Our target is the group III truncated hemoglobin from Chitiniphilus.

Target sequence: MSSLAYAIGIDRIMAVIDDFIDVASQHPVMIALISRAPAATPWRQRLLAFWYAALDGESYRLAARNDEASLFNLVGSSEWRTLDEVLRGAIERNLPPYLARQWDRRLDSIGESIPG

Starting minibinder: SEKENRAELKKAVKVARKALKKLQKVLAEPKPDPKLAQKLLKDVSKKVDKVEKAIMKVPKLTKKDPKNAVLVMAGFYKAAARVTEVVEAS

The predicted pose of the binder on its target:
Amino acid sequence: MSSLAYAIGIDRIMAVIDDFIDVASQHPVMIALISRAPAATPWRQRLLAFWYAALDGESYRLAARNDEASLFNLVGSSEWRTLDEVLRGAIERNLPPYLARQWDRRLDSIGESIPG
Amino acid sequence: SEKENRAELKKAVKVARKALKKLQKVLAEPKPDPKLAQKLLKDVSKKVDKVEKAIMKVPKLTKKDPKNAVLVMAGFYKAAARVTEVVEAS
């Protein structure tokens, strides 16, 4: 056993991210947030890559690309609260509870490890 | 065409993976050279940018090539974090 990313597997991570994007594309707060980025931003691929890396280890520095796609820029904002809720919903809908709890804890850690 | 776009994506992923492996080898050394690691990371970053551009021409991520693109991009994020640690330790 190597990592949570491996235990969940890329196919189920993709399902979570696709569910997240589907819900977010209809949510006014998330639409406004997406609109801040360049129109051709490959959100699906960036979110998949970000979360695969974050689930594969302790990676509070995953914002190395440091553009508008970094989740660390949103922590503490009202937009983060909405992003967090939508993402947890997608996680819990697509994973068995024991894996969902581990991803939820990783998301908690991201929120706590970044100064407000 | 879609066939041409998928071939372009596959090529970009192969090039980026090769560059990433070179950087990973440097980072695996007991005391990685921080200047070399930074130089190689910059190269990987440019190649990942090309992967991103190529993947936007292939709208469906239901085939193996898009998954390989995501994995090489994830590898880049992890390598960047490691380079930061190497630089800070120097």

None of these binders has been made or tested, so every structure and binding effect is a prediction.

Here's what our first swap, p.Leu61Tyr, does to this binder: it raises predicted affinity. Leu61, in a binder loop, rests against target Arg44. Tyrosine only grazes target Asp18 and Arg44, while binder Lys60 settles against that arginine despite their like charges. These contacts don't readily explain the gain. The variant becomes the template, the best design so far, on which we build.

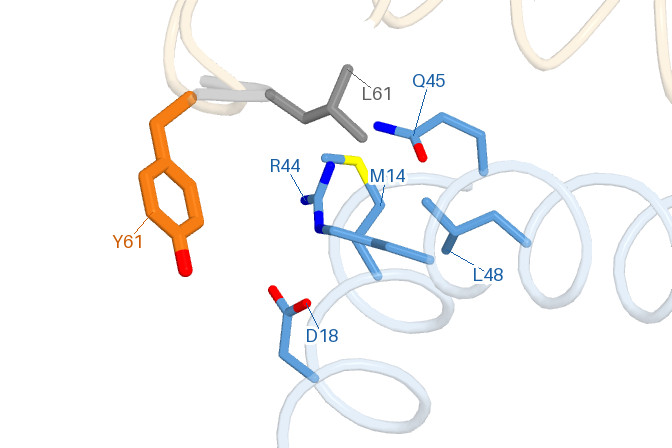
The p.Leu61Tyr swap, old side chain gray and new orange, with target Asp18, Arg44 and Gln45 in blue. Dashes in these pictures mark polar contacts in a single prediction; the text follows the consensus of the predictions, so the two can differ.

In round two we evaluate p.Lys67Phe/p.Tyr77Met, and the result is a looser predicted binder than the template. Both positions lie in the binder's third helix. Phe67 gives up lysine's salt bridge to target Asp11, while Met77 still meets target Ala49 and Phe50, as tyrosine does. The lost charge pair may matter, but we can't separate the swaps.

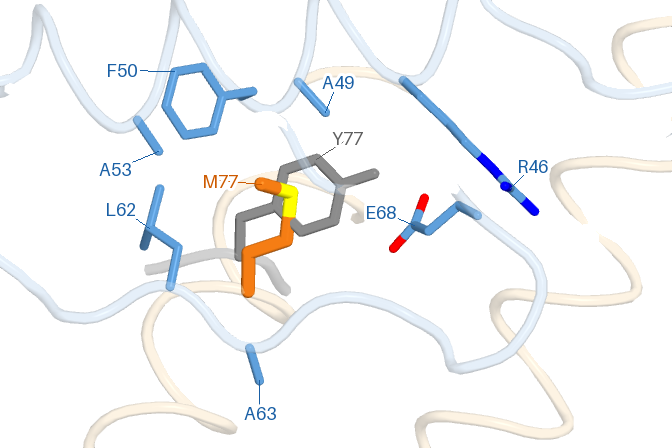
The p.Tyr77Met swap beside target Ala49 and Phe50.

The predicted effect of p.Lys78Phe on binding is a large reduction. Lys78, also in helix three, lies against target Ala53 and pairs with Asp56. With phenylalanine, the binder has no reliable placement, so we can only infer that an oily ring suits this acidic spot poorly.

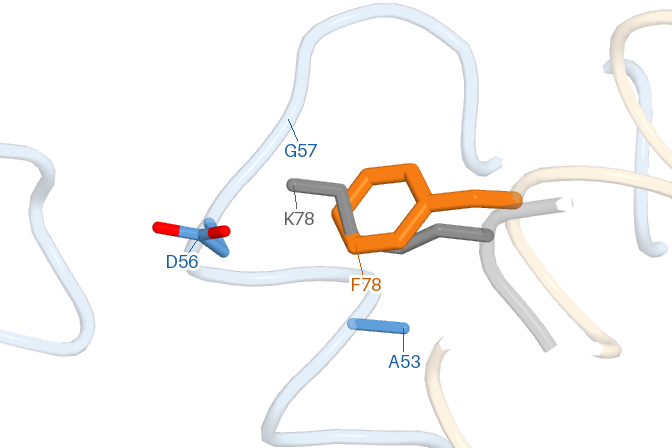
The p.Lys78Phe swap near target Ala53, Asp56 and Gly57.

Here's what p.Ala80Val does: it leaves predicted affinity about the same. Neither side chain holds a lasting contact from this third-helix position. The binder shifts, trading contacts around target Gln45 without evident benefit, and we keep alanine.

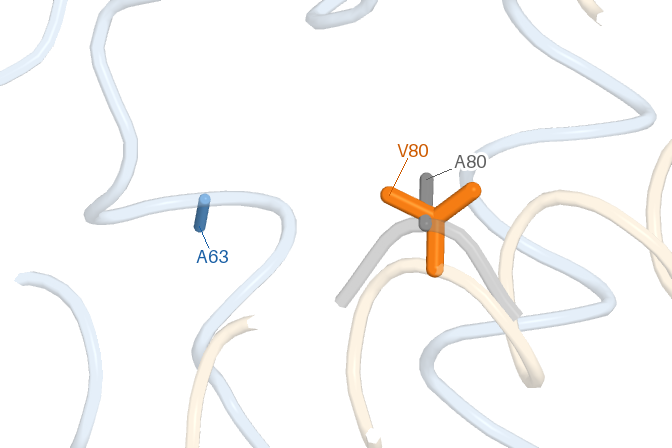
The p.Ala80Val swap with target Ala63.

Next we evaluate p.Met73Pro, and get a far looser predicted binder. Binder Met73 lies across target Gln45, Arg46 and Ala49, whereas the variant can't be positioned with confidence. Proline removes the long side chain and a backbone hydrogen bond donor, so it probably disrupts both the packing and helix three itself.

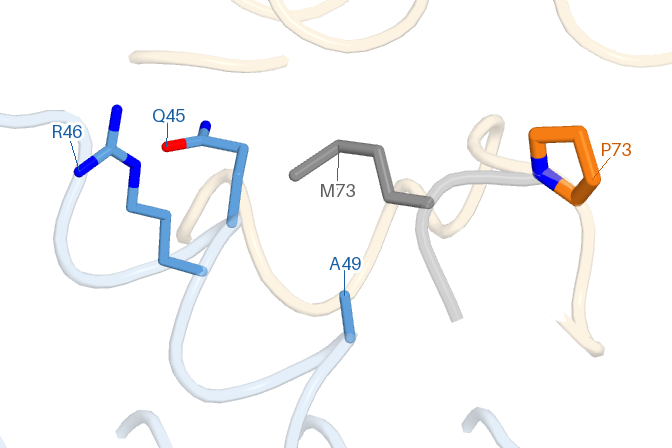
The p.Met73Pro variant laid onto the earlier design's pose, with target Gln45, Arg46 and Ala49.

Judged against the template, p.Lys78Gln brings a reduction in predicted binding. Glutamine still touches target Ala53 and Asp56, but a hydrogen bond replaces the salt bridge to that aspartate. Taken with the phenylalanine result, this suggests that the positive charge itself matters.

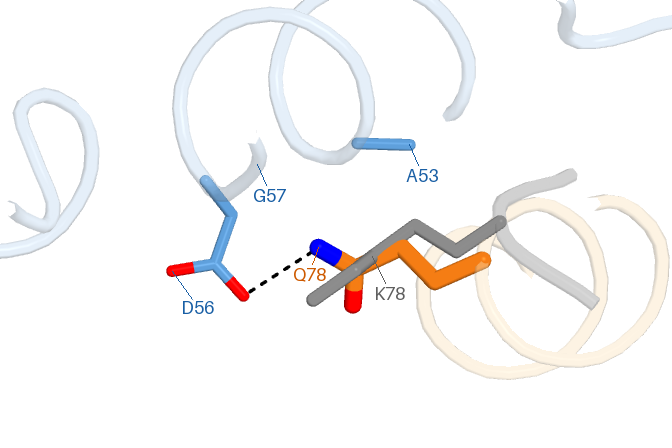
The p.Lys78Gln swap beside target Ala53 and Asp56.

Here's what p.Ala80Arg does in round seven: it raises predicted affinity greatly. Where alanine and valine find no steady partner, arginine forms salt bridges with target Asp67 and Glu68, plausibly because it has both reach and complementary charge. In the binder's second helix, Ile55 and Met56 also gain contacts along the target loop from Ala40 to Pro42. This becomes the template.

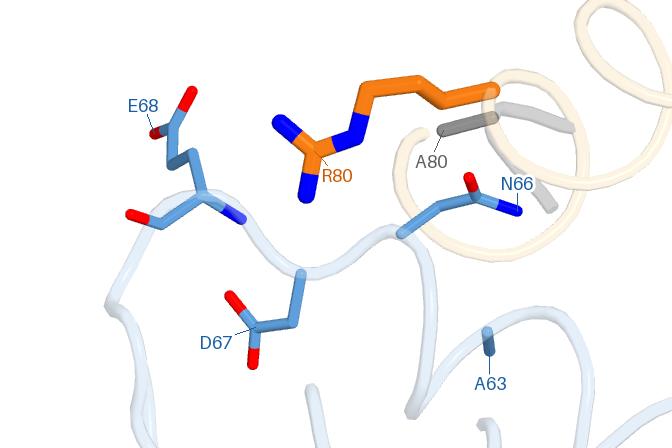
The p.Ala80Arg swap with target Asn66, Asp67 and Glu68.

Now we evaluate p.Lys78Val/p.Ala81Phe, and the binder is predicted to hold far more loosely. Val78 keeps target Ala53 but loses the salt bridge and backbone hydrogen bond to Asp56. A turn along the helix, Phe81 meets target Arg61, where alanine meets Leu62. Lost charge, added bulk or both could be responsible.

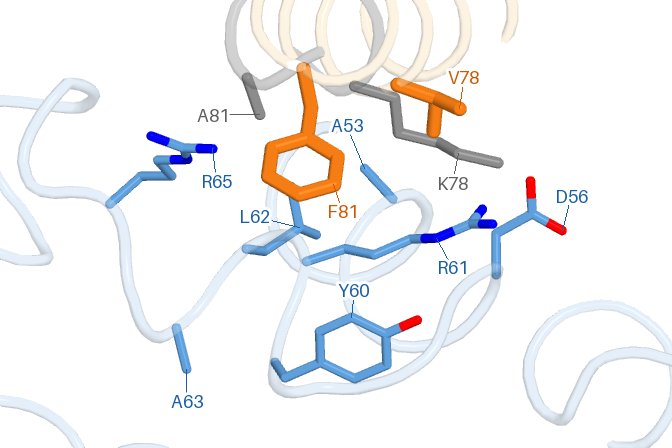
The p.Lys78Val/p.Ala81Phe swaps with target Ala53, Asp56, Arg61 and Leu62.

The effect of p.Val70Ala on computed binding is roughly neutral. Val70, in helix three, sits against target Gln45, Leu48 and Ala49. Alanine retains the latter pair, and the backbone of binder Pro66 gains a hydrogen bond to target Gln45, which may compensate. Valine stays in the template.

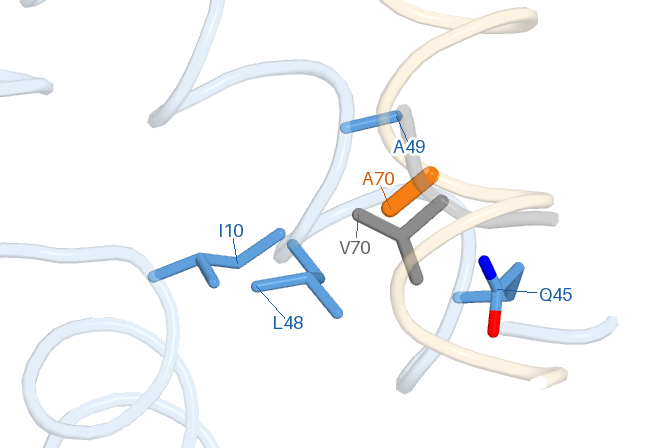
The p.Val70Ala swap near target Gln45, Leu48 and Ala49.

Here's what p.Val70Met does: it lowers predicted affinity. Methionine leaves target Gln45 and extends to Ile10 and Tyr52, while binder Lys67 loses its salt bridge to target Asp11. Since alanine is tolerated, the longer chain may be crowding its neighbors.

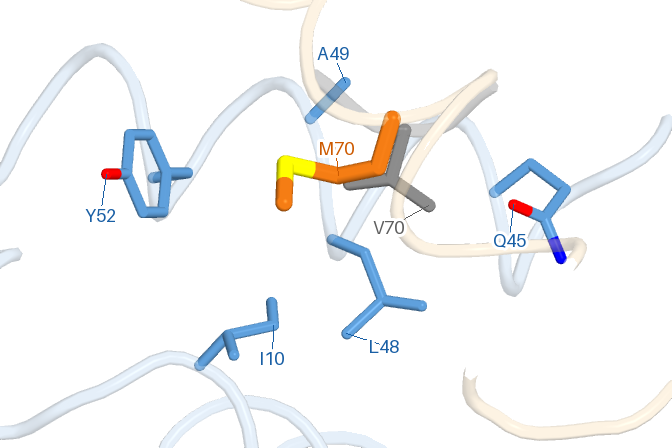
The p.Val70Met swap with target Ile10, Leu48, Ala49 and Tyr52.

Round eleven evaluates p.Leu71Ala/p.Ala81Val, giving a far looser predicted binder. In helix three, Leu71 covers target Ile10 and Tyr52, and alanine loses that hydrophobic packing. Val81 keeps target Leu62 and adds Arg65. Uncovering the oily patch is a plausible cost, though neither swap is tested alone.

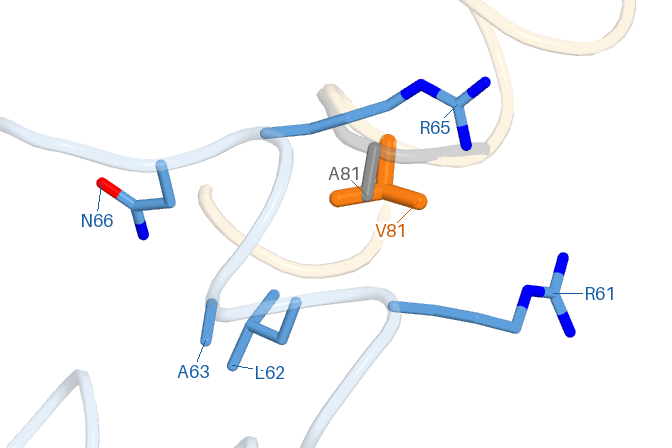
The p.Ala81Val swap beside target Leu62 and Arg65.

The effect of p.Glu52Arg, against the template, is a large drop in predicted binding. Glu52, in helix two, touches target Pro42 and pairs with Arg46. Arginine holds neither, and neighboring binder residues lose contacts too. Repulsion from target Arg46 is a likely reason.

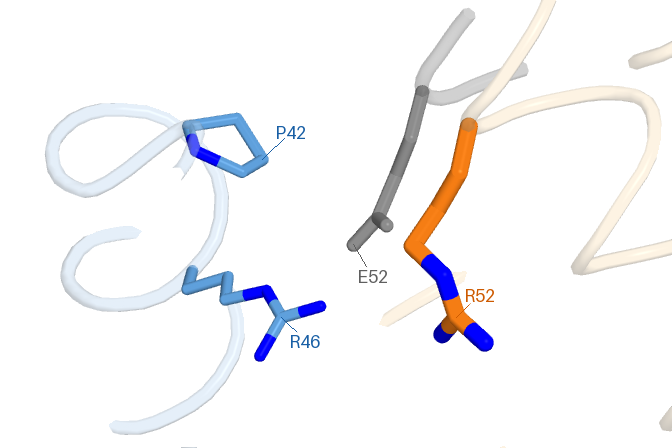
The p.Glu52Arg swap with target Pro42 and Arg46.

Here's what p.Val70Gln does: it sharply lowers predicted affinity. Glutamine hydrogen bonds to the backbone of target Ala49, but of valine's packing it preserves only that with target Leu48. Binder Met73 also loses target Arg46. Burying a longer, polar side chain here probably costs more than the hydrogen bond repays.

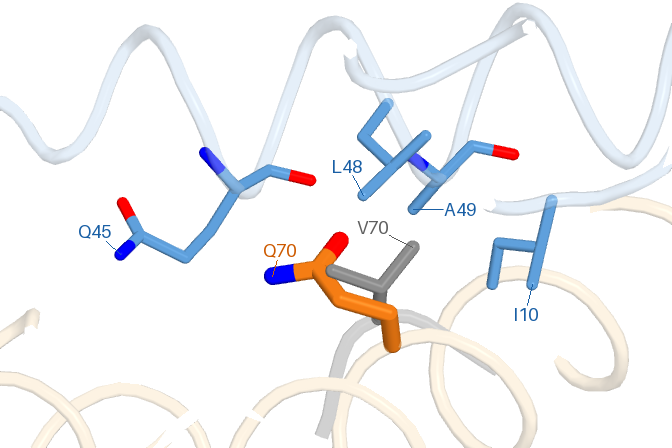
The p.Val70Gln swap near target Gln45, Leu48 and Ala49.

We next evaluate p.Met56Phe, and the modelled binder is looser than the template. From helix two, either side chain lies along target Ala40, Thr41 and Pro42, though with the ring present, binder Ile55 loses target Pro42. The roughly neutral p.Val70Ala loses that contact too, so the contacts leave this result unexplained.

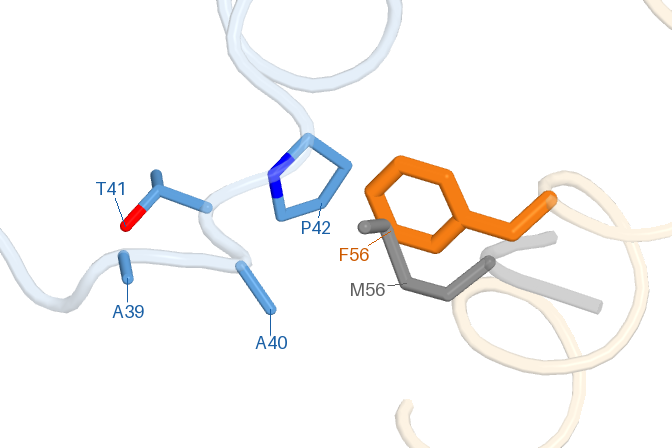
The p.Met56Phe swap beside target Ala40, Thr41 and Pro42.

The predicted effect of p.Ala81Phe alone is a large reduction in binding. Alanine touches only target Leu62. The ring adds target Phe50, Ala53, Ser59 and Ala63, but binder Ala74 parts from target Ala53. The extra bulk may prevent a close fit, and this swap could also account for much of round eight's loss.

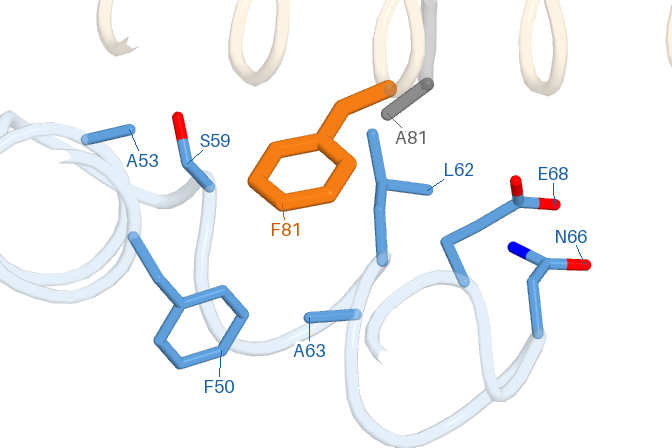
The p.Ala81Phe swap among target Phe50, Ala53, Ser59, Leu62 and Ala63.

Here's what p.Tyr61Leu/p.Pro66Asp does: it raises predicted affinity. Binder position 61 only brushes target Gln45 either way. Pro66, early in helix three, has no stable contact, whereas aspartate touches target Met14, pairs with Arg44 and hydrogen bonds to Gln45. Those interactions could explain the gain, although the swaps aren't separated here. Both enter the template.

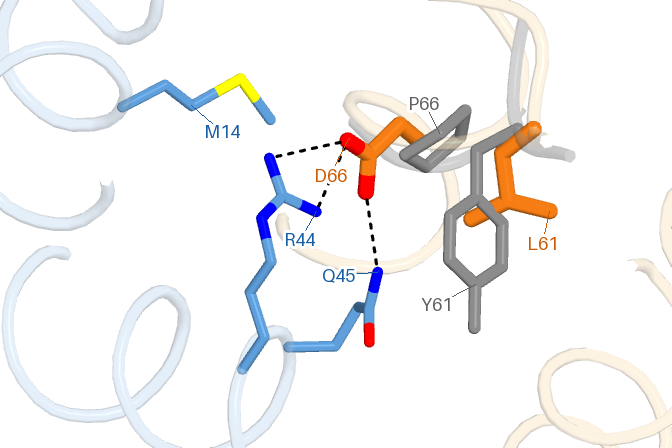
The p.Tyr61Leu/p.Pro66Asp swaps with target Met14, Arg44 and Gln45.

Round seventeen evaluates p.Glu52Met, and the binder is predicted to be about as tight as the template. Methionine gives up the salt bridge but lies against both target Pro42 and Arg46. Packing can apparently stand in for the charge pair, which supports repulsion as the trouble with arginine. We keep glutamate.

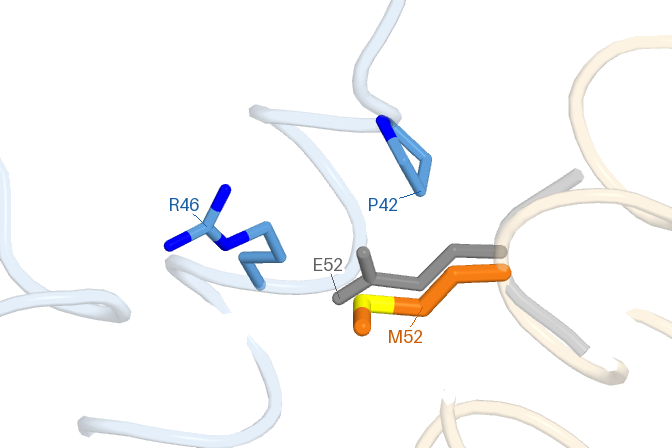
The p.Glu52Met swap beside target Pro42 and Arg46.

The effect of p.Glu88Lys on predicted binding is about neutral. Glu88, near the end of helix three, forms a salt bridge with target Arg65, and lysine finds no lasting partner. That bridge seems to contribute little, perhaps because water competes for it. The template stands.

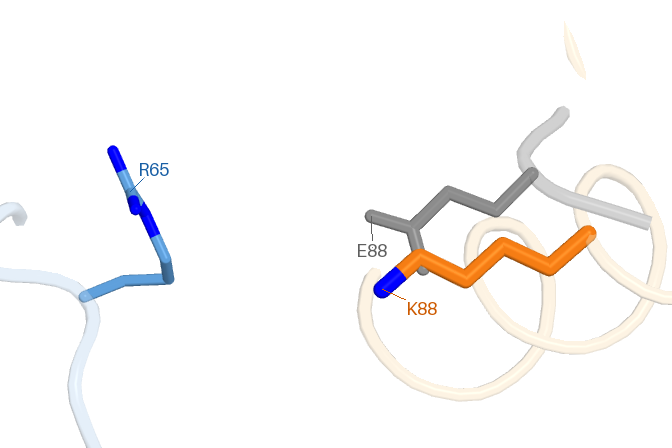
The p.Glu88Lys swap with target Arg65.

Here's what p.Lys63Arg/p.Asp66Glu does: it leaves predicted affinity essentially unchanged. At the start of helix three, Lys63 has no steady partner, while arginine pairs with target Asp11 and touches Met14. Glu66 preserves the bonds to target Arg44 and Gln45 but loses Met14, as does binder Val70. Gains and losses may cancel, and neither swap is kept.

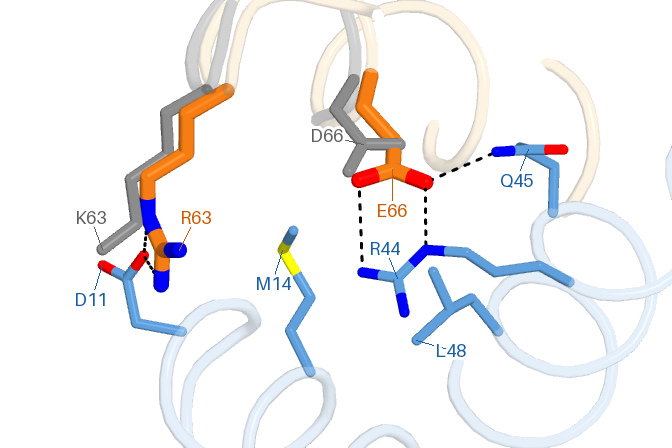
The p.Lys63Arg/p.Asp66Glu swaps with target Asp11, Met14, Arg44 and Gln45.

The best design overall is therefore the template from round sixteen. With position 61 back to leucine, it differs from the start by p.Pro66Asp/p.Ala80Arg, and it is predicted to bind far better, through a confidently modelled interface. In this structure, binder Arg80 rests against target Asn66 and hydrogen bonds to its backbone, so the salt bridges of round seven may not be its only way to contribute.

Final sequence: SEKENRAELKKAVKVARKALKKLQKVLAEPKPDPKLAQKLLKDVSKKVDKVEKAIMKVPKLTKKDDKNAVLVMAGFYKARARVTEVVEAS

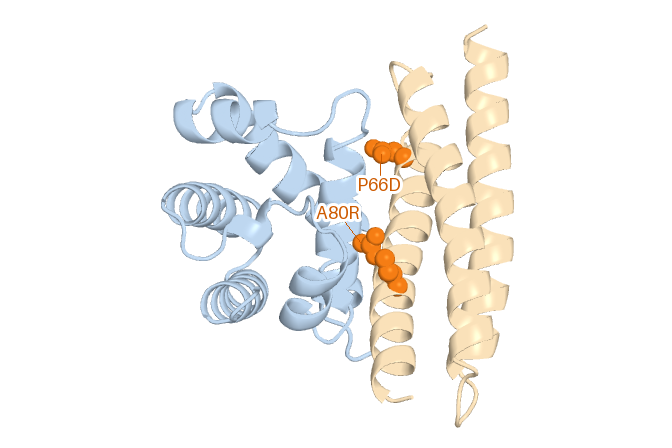
The whole final complex, target pale blue and binder pale orange, with the p.Pro66Asp/p.Ala80Arg side chains as orange spheres.

So what does this target want? The predictions favor a third helix carrying well-placed charges: arginine at 80 reaching the target around Asn66 to Glu68, and lysine at 78 facing target Asp56. Combined swaps also point, less firmly, to an acid at 66 for target Arg44, lysine at 67 for target Asp11, and leucine at 71 against target Tyr52.

Among those anchors, the favored binder has a small nonpolar residue at 70, methionine at 73 and alanine at 81, with Tyr77 against target Ala49 and Phe50. In helix two, it takes methionine over phenylalanine at 56, and glutamate or methionine at 52. The charge at binder position 88 seems to matter little. The predictions argue against a positive charge facing target Arg46, proline in the middle of helix three, long or polar side chains at 70, and a bulky ring at 81, even when it adds contacts.